A phenylalanine on a target helix, with leucines nearby and charged side chains around them, marked the site in this design run. The target was a putative U3 small nucleolar ribonucleoprotein subunit from Entamoeba, possibly just one domain of it, and the binder was a 94-residue minibinder.

Target sequence: MVRKLKYHESKLLKKVDFVDWRRDKGIRKAGIMARFHIHDESEFEAYEKAVLNLRKLSFLLQKLPKDDAFRMVLTKRICDRLYDLGVIILPEKGLHMIDVIHASDFCRRRLAIVVKAKKMVTDVTQAETLIQQGHIKVGPDVIRNPAYIVSRKKEDFVTWDDESKMRRKINEFKSQEDDYDLGGID

Starting binder: SAEEKAKEYAGGNEEAIEFLRELKKKFPGFSSGEILVYYLLARLNPEKAEEFLKKLNEDLSEEEIIEILSEEFGVPKDLIEFLISFFGDDDDDD

Co-folded model of the target and the binder:
């Protein structure tokens, strides 16, 4: 039975905010949201809740002996999945890697940030606009949500929509952009 | 598959294997995520796994099962739901 969690994630974030640096949290939260162009507080709170839940999972696994076969296999599966999402870089470090994840690691996987990081645009605001206008594809699909989470596998398939007027403008300005298709040649 | 991975995960713990066999028998539609979460809890406290199985019947909804699981193992319901989604195959984004 596959379940969607978006409503439950939102509720959980509201219930369990107890980090020791709490008074600085509002300033830090606003700074991170501004840096990653996150306009919806519930989105950022979902990332924070995911981090909290992963740390709780790490805590549960640590109750098992270090040499427990189940602990080792499940730890590997968790880390491989987080690596495939692009949230961590060193899955072999196991639970230590899970314990150092921050909400910003999820924020970096937002499509708007990935488009900017791939140098398809000059700033994140431009990326947001182009995504919302339907100029950006992820694989075969046009994605209009700047908050779409881009996995490592899909990162190479983030391209311009072939019929995009903005793609044509960019090609004209750069003159270095040869006649390759953005949607499937890479 | 999830079932093959679950048997590997049990690591020869007979109580965990029996818990998972009974759980799958009663609820054959459980996702791989649900199975893995239940394996984790069975490994943490096999005795509570046996008590949980005694409370199960085919009339219970998934929400009722998760609530009983939360009570028996002392793990917050919200965490159980998160883990099921995180490990699950779904038709939404990962």

All structures and outcomes here were computed by a model, and none was verified by experiment.

At the outset, the binder's second helix lay against that phenylalanine, target Phe70, and its fifth helix ran along a surface including target Leu54, Leu57 and Ile78. Each step applied one or two swaps to the best design so far.

## Step 1: position 44

Lysine in place of binder Leu44 gave a far worse predicted binder. The leucine had nestled against target Leu60, Lys63 and Leu64, whereas the variant could not be placed reliably on the target. A positive charge was probably unwelcome between two leucines and beside another lysine. The swap was dropped.

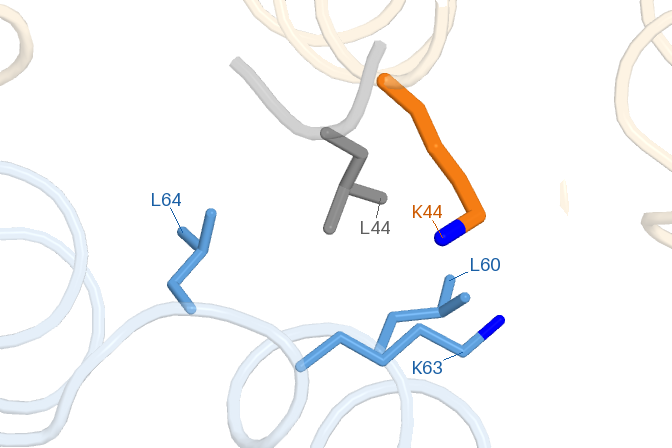
Lysine in place of Leu44, overlaid on the earlier pose near target Leu60, Lys63 and Leu64, with the old side chain gray, the new one orange and the target blue. These views use one predicted model apiece and draw its polar contacts as dashes; the text counts only contacts that most of the models share.

## Step 2: position 43

The effect of valine in place of binder Arg43 was predicted to be strongly unfavorable. Arginine had formed a salt bridge with target Asp68 while resting against Phe70. Short, uncharged valine could offer no such bridge, which may explain why no dependable pose emerged. Arg43 stayed.

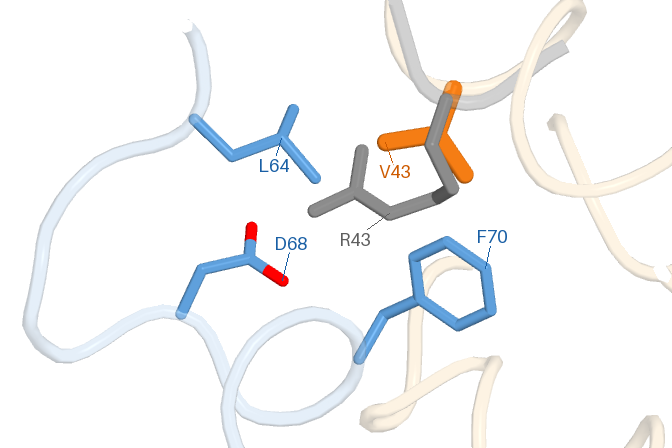
Valine in place of Arg43, overlaid on the earlier pose near target Leu64, Asp68 and Phe70.

## Step 3: positions 31 and 86

The variant with leucine in place of binder Ser31 and tyrosine in place of Phe86 was predicted to bind far worse, and was discarded. Ser31, in a loop, had made no lasting target contact, while Phe86 had sat among target Leu54, Ile78, Arg81 and Leu82. The new pose was uncertain. Tyrosine's hydroxyl may have suited that largely greasy pocket poorly, but the loop swap could also have been responsible.

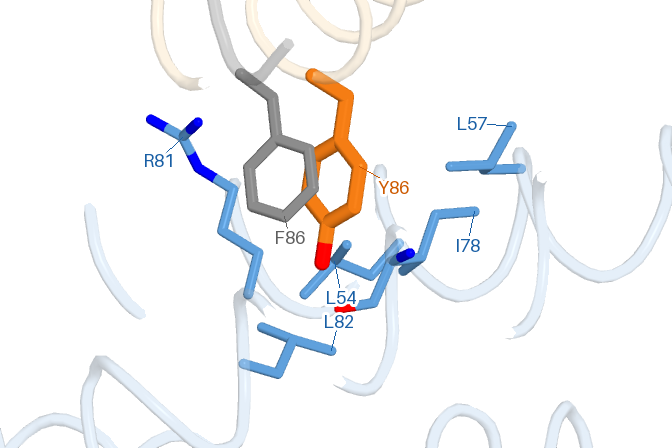
Tyrosine in place of Phe86, overlaid on the earlier pose near target Leu54, Ile78, Arg81 and Leu82.

## Step 4: position 43

With histidine in place of binder Arg43, predicted affinity was sharply lowered, and the model again settled on no clear pose. Histidine is shorter than arginine and mostly neutral. Together with the valine result, this suggested that pairing with target Asp68 took both reach and positive charge. Arginine was retained.

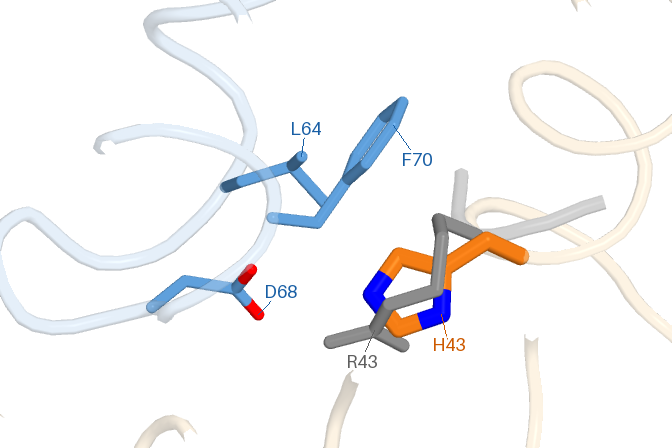
Histidine in place of Arg43, overlaid on the earlier pose near target Leu64, Asp68 and Phe70.

## Step 5: position 81

Glutamine in place of binder Glu81 left the binder about as sticky in the model. Neither side chain held a contact with the target, so the charge there seemed to matter little. Binder Asp89 gained a salt bridge to target Arg81 without evident benefit, and the starting design remained the best so far.

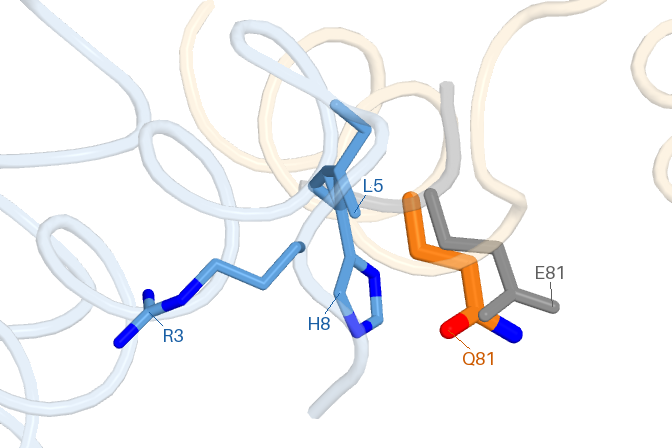
Glutamine in place of Glu81, shown with target Arg3, Leu5 and His8.

## Step 6: positions 9 and 87

With asparagine in place of binder Tyr9 and leucine in place of Phe87, modelled binding rose. Asn9 gave up the tyrosine's contacts with target Phe70 and Val73. Leu87 lost touch with target Leu57 but still met Leu74 and Ile78 and kept the backbone hydrogen bond to Arg77.

Meanwhile, binder Asp89 formed salt bridges with target Arg77 and Arg81. A smaller residue at 87 may have let the acidic tail settle closer, though neither swap was tested alone. Both were carried forward.

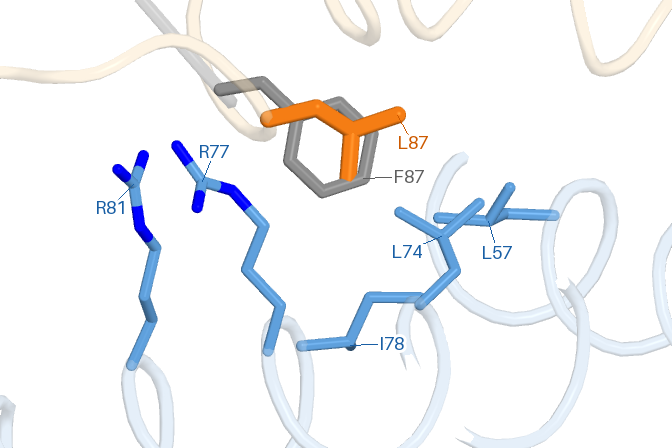
Leucine in place of Phe87, shown with target Leu57, Leu74, Arg77, Ile78 and Arg81.

## Step 7: position 86

Isoleucine in place of binder Phe86 brought no real change in predicted binding. The ring's packing against target Leu54, Ile78, Arg81 and Leu82 disappeared, while the backbone hydrogen bond to Arg81 survived. The contacts did not explain why the loss cost so little, but the ring appeared dispensable. With nothing gained, Phe86 stayed.

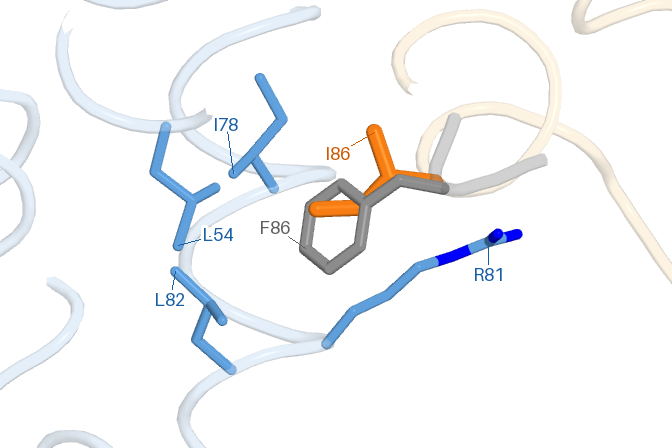
Isoleucine in place of Phe86, shown with target Leu54, Ile78, Arg81 and Leu82.

## Step 8: positions 36 and 78

Glutamate in place of binder Leu36, with proline in place of Asp78, was computed to be highly unfavorable. Glu36 traded packing on target Arg77 for a salt bridge to it. Pro78 lost the aspartate's bridge to target Lys49 and only grazed Asn53.

Further along, binder Leu87 and Gly88 lost backbone hydrogen bonds to target Arg77 and Arg81, respectively, and Asp89 lost its bridge to Arg77. Proline may have disturbed the fifth helix, or Glu36 may have competed for Arg77. Neither swap was kept.

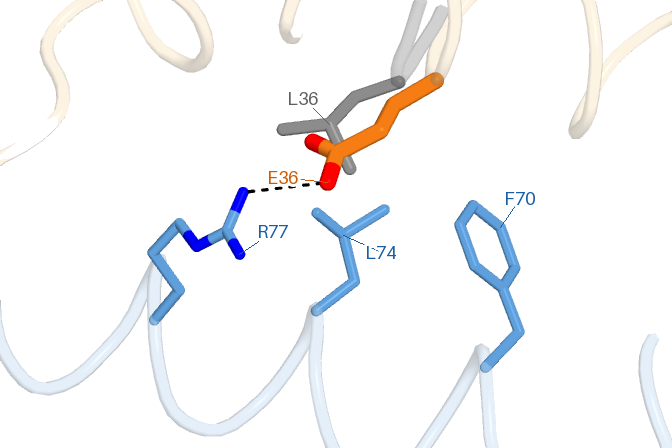
Glutamate in place of Leu36, shown with target Phe70, Leu74 and Arg77.

## Step 9: position 83

The variant with methionine in place of binder Leu83 was predicted to bind better. Leucine had touched target Leu57; methionine kept that contact and reached Leu60 too. Binder Leu36 also came to rest against target Phe70. The longer, flexible, nonpolar side chain probably fitted the leucine surface more fully. This became the best design so far.

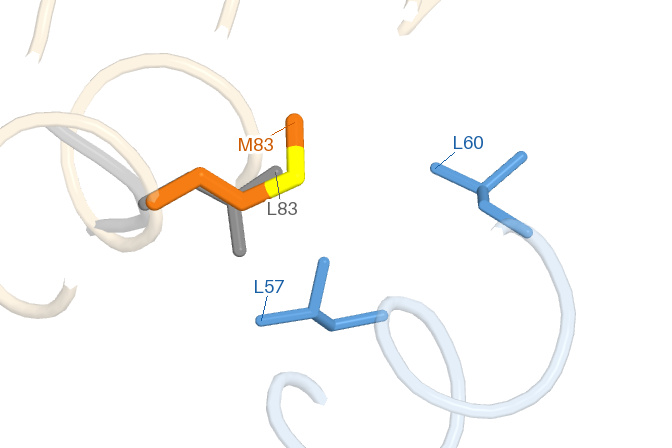
Methionine in place of Leu83, shown with target Leu57 and Leu60.

## Step 10: positions 5 and 13

With glutamate in place of binder Lys5 and histidine in place of Asn13, predicted affinity was neither clearly raised nor lowered. Position 5 stayed clear of the target, and position 13 exchanged a contact with target Ala69 for one with Val73. These first-helix positions seemed peripheral, and the pair was set aside.

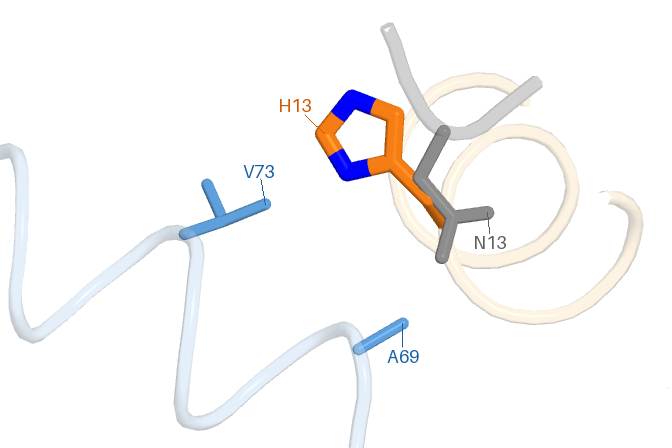
Histidine in place of Asn13, shown with target Ala69 and Val73.

## Step 11: positions 44 and 87

Proline in place of binder Leu44, with phenylalanine in place of Leu87, made the binder much less sticky in the model. Pro44 lost the leucine's hold on target Leu60, Lys63 and Leu64. Phe87 regained target Leu57 but lost a backbone hydrogen bond to Arg81. Binder Leu40 picked up target Leu61, while Leu36 and Asp89 let go of Arg77.

Since the starting design had accommodated Phe87, the likelier cause was proline, which also tends to break helices, but the pairing left this unproven. Both swaps were dropped.

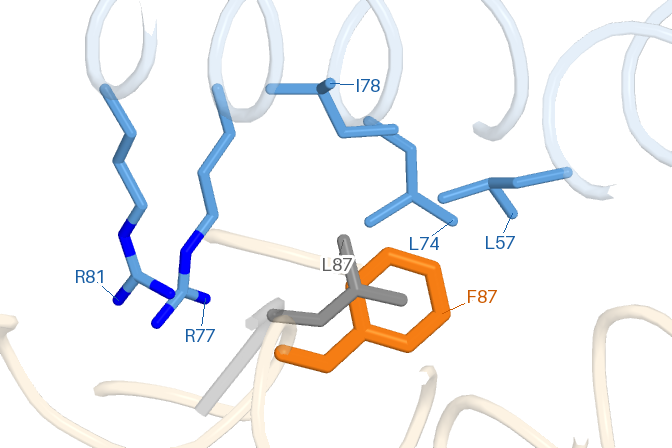
Phenylalanine in place of Leu87, shown with target Leu57, Leu74, Arg77, Ile78 and Arg81.

## Step 12: positions 13 and 30

With histidine in place of binder Asn13 and leucine in place of Phe30, binding rose, according to the model. The contacts offered no explanation: His13 lost the asparagine's touch on target Ala69, loop position 30 stayed off the target, and binder Leu36 left target Phe70. An effect on the binder's own fold was possible. Both swaps were carried forward, with neither individually credited.

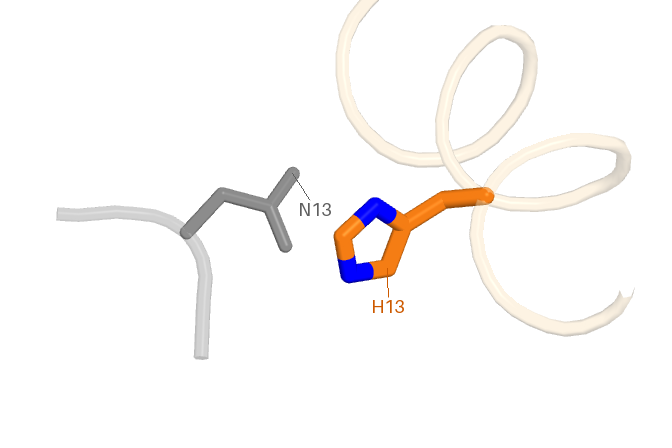
Histidine in place of Asn13, with the old binder overlaid on the new pose and no target residue near enough to draw.

## Step 13: positions 5 and 36

Glutamate in place of binder Lys5, with tyrosine in place of Leu36, produced little change in expected binding. Glu5 newly touched target Val73. Tyr36 kept the leucine's contacts with target Leu74 and Arg77 and added Phe70, but binder Leu87 lost its backbone hydrogen bond to target Arg81. Gains and losses may have cancelled, and neither swap was adopted.

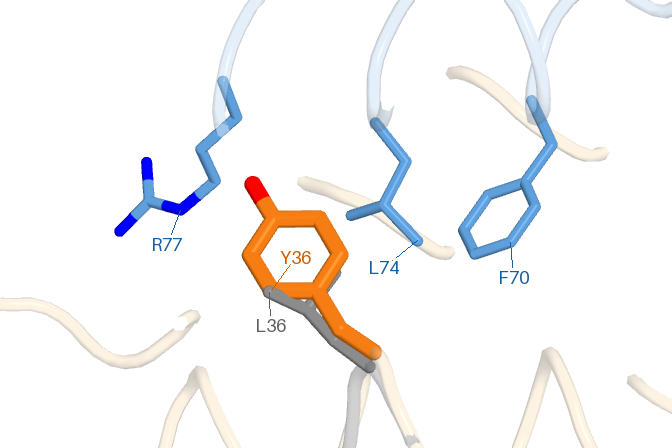
Tyrosine in place of Leu36, shown with target Phe70, Leu74 and Arg77.

## Step 14: positions 36 and 85

Tyrosine in place of binder Leu36, with alanine in place of Ser85, was predicted to be neutral. Position 85 had no regular target contact either way. Tyr36 again added target Phe70, while target Arg81 lost its hydrogen bond with binder Leu87 and its salt bridge with Asp89. The larger ring seemed to fit at the expense of those polar links. The best design so far stood.

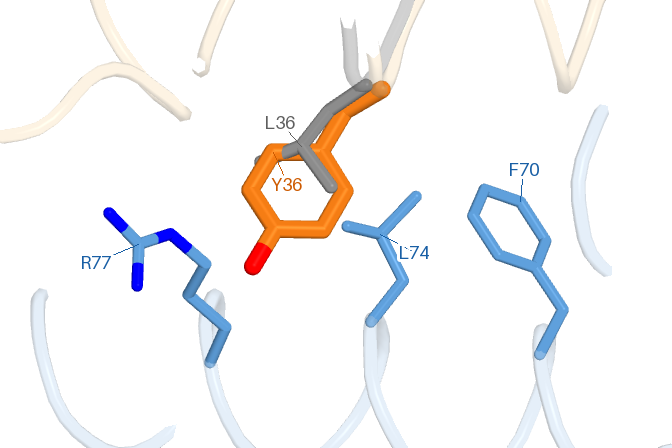
Tyrosine in place of Leu36, alongside target Phe70, Leu74 and Arg77.

## Step 15: positions 5 and 86

The variant with glutamate in place of binder Lys5 and isoleucine in place of Phe86 was predicted to bind about as well. Position 5 made no stable contact. As before, Ile86 shed the ring's packing but kept the backbone hydrogen bond to target Arg81, again suggesting that the ring was optional. Neither swap was kept.

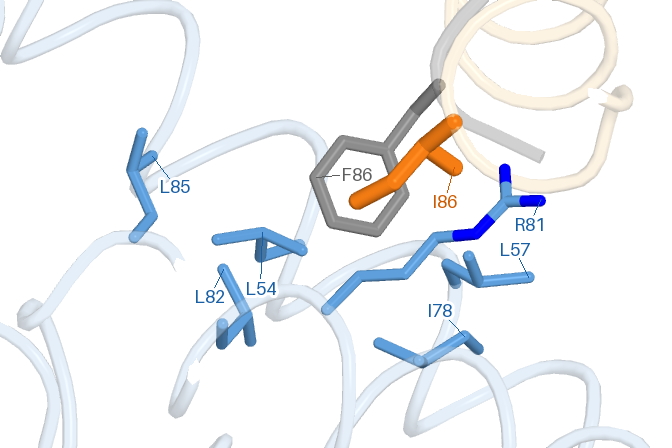
Isoleucine in place of Phe86, shown with target Leu54, Ile78, Arg81 and Leu82.

## The resulting design

The best design overall came from step 12 and carried Asn9, His13, Leu30, Met83 and Leu87. It was predicted to bind far better than the starting design, with a confidently modelled interface.

Final binder: SAEEKAKENAGGHEEAIEFLRELKKKFPGLSSGEILVYYLLARLNPEKAEEFLKKLNEDLSEEEIIEILSEEFGVPKDLIEFMISFLGDDDDDD

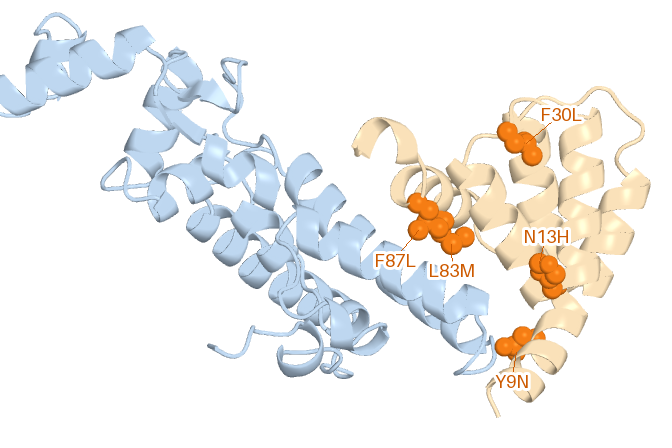
The whole final complex, with the target pale blue, the binder pale orange and the side chains that differ from the start as orange spheres.

## What the predictions favored

On the binder's second helix, the predictions favored a long, positive arginine at 43 for target Asp68 and a nonpolar leucine at 44 for target Leu60 and Leu64. Binder Tyr39 and Leu40, never varied, covered target Phe70, and position 36 accepted leucine or tyrosine.

On the fifth helix, they favored methionine at 83, spanning target Leu57 and Leu60, beside the unvaried binder Leu79 and Phe82. Position 86 took phenylalanine or isoleucine, and leucine at 87 belonged to a beneficial pair. At the edges, binder Asp78 paired with target Lys49, the backbone at 86 to 88 hydrogen-bonded to target Arg77 or Arg81, and binder Asp89 bridged to Arg81.

The predictions argued most clearly against lysine at binder position 44 and against shorter, uncharged residues at 43. Proline at 44 or 78, glutamate at 36, tyrosine at 86 and leucine at 31 also warranted caution, although each appeared only alongside another swap.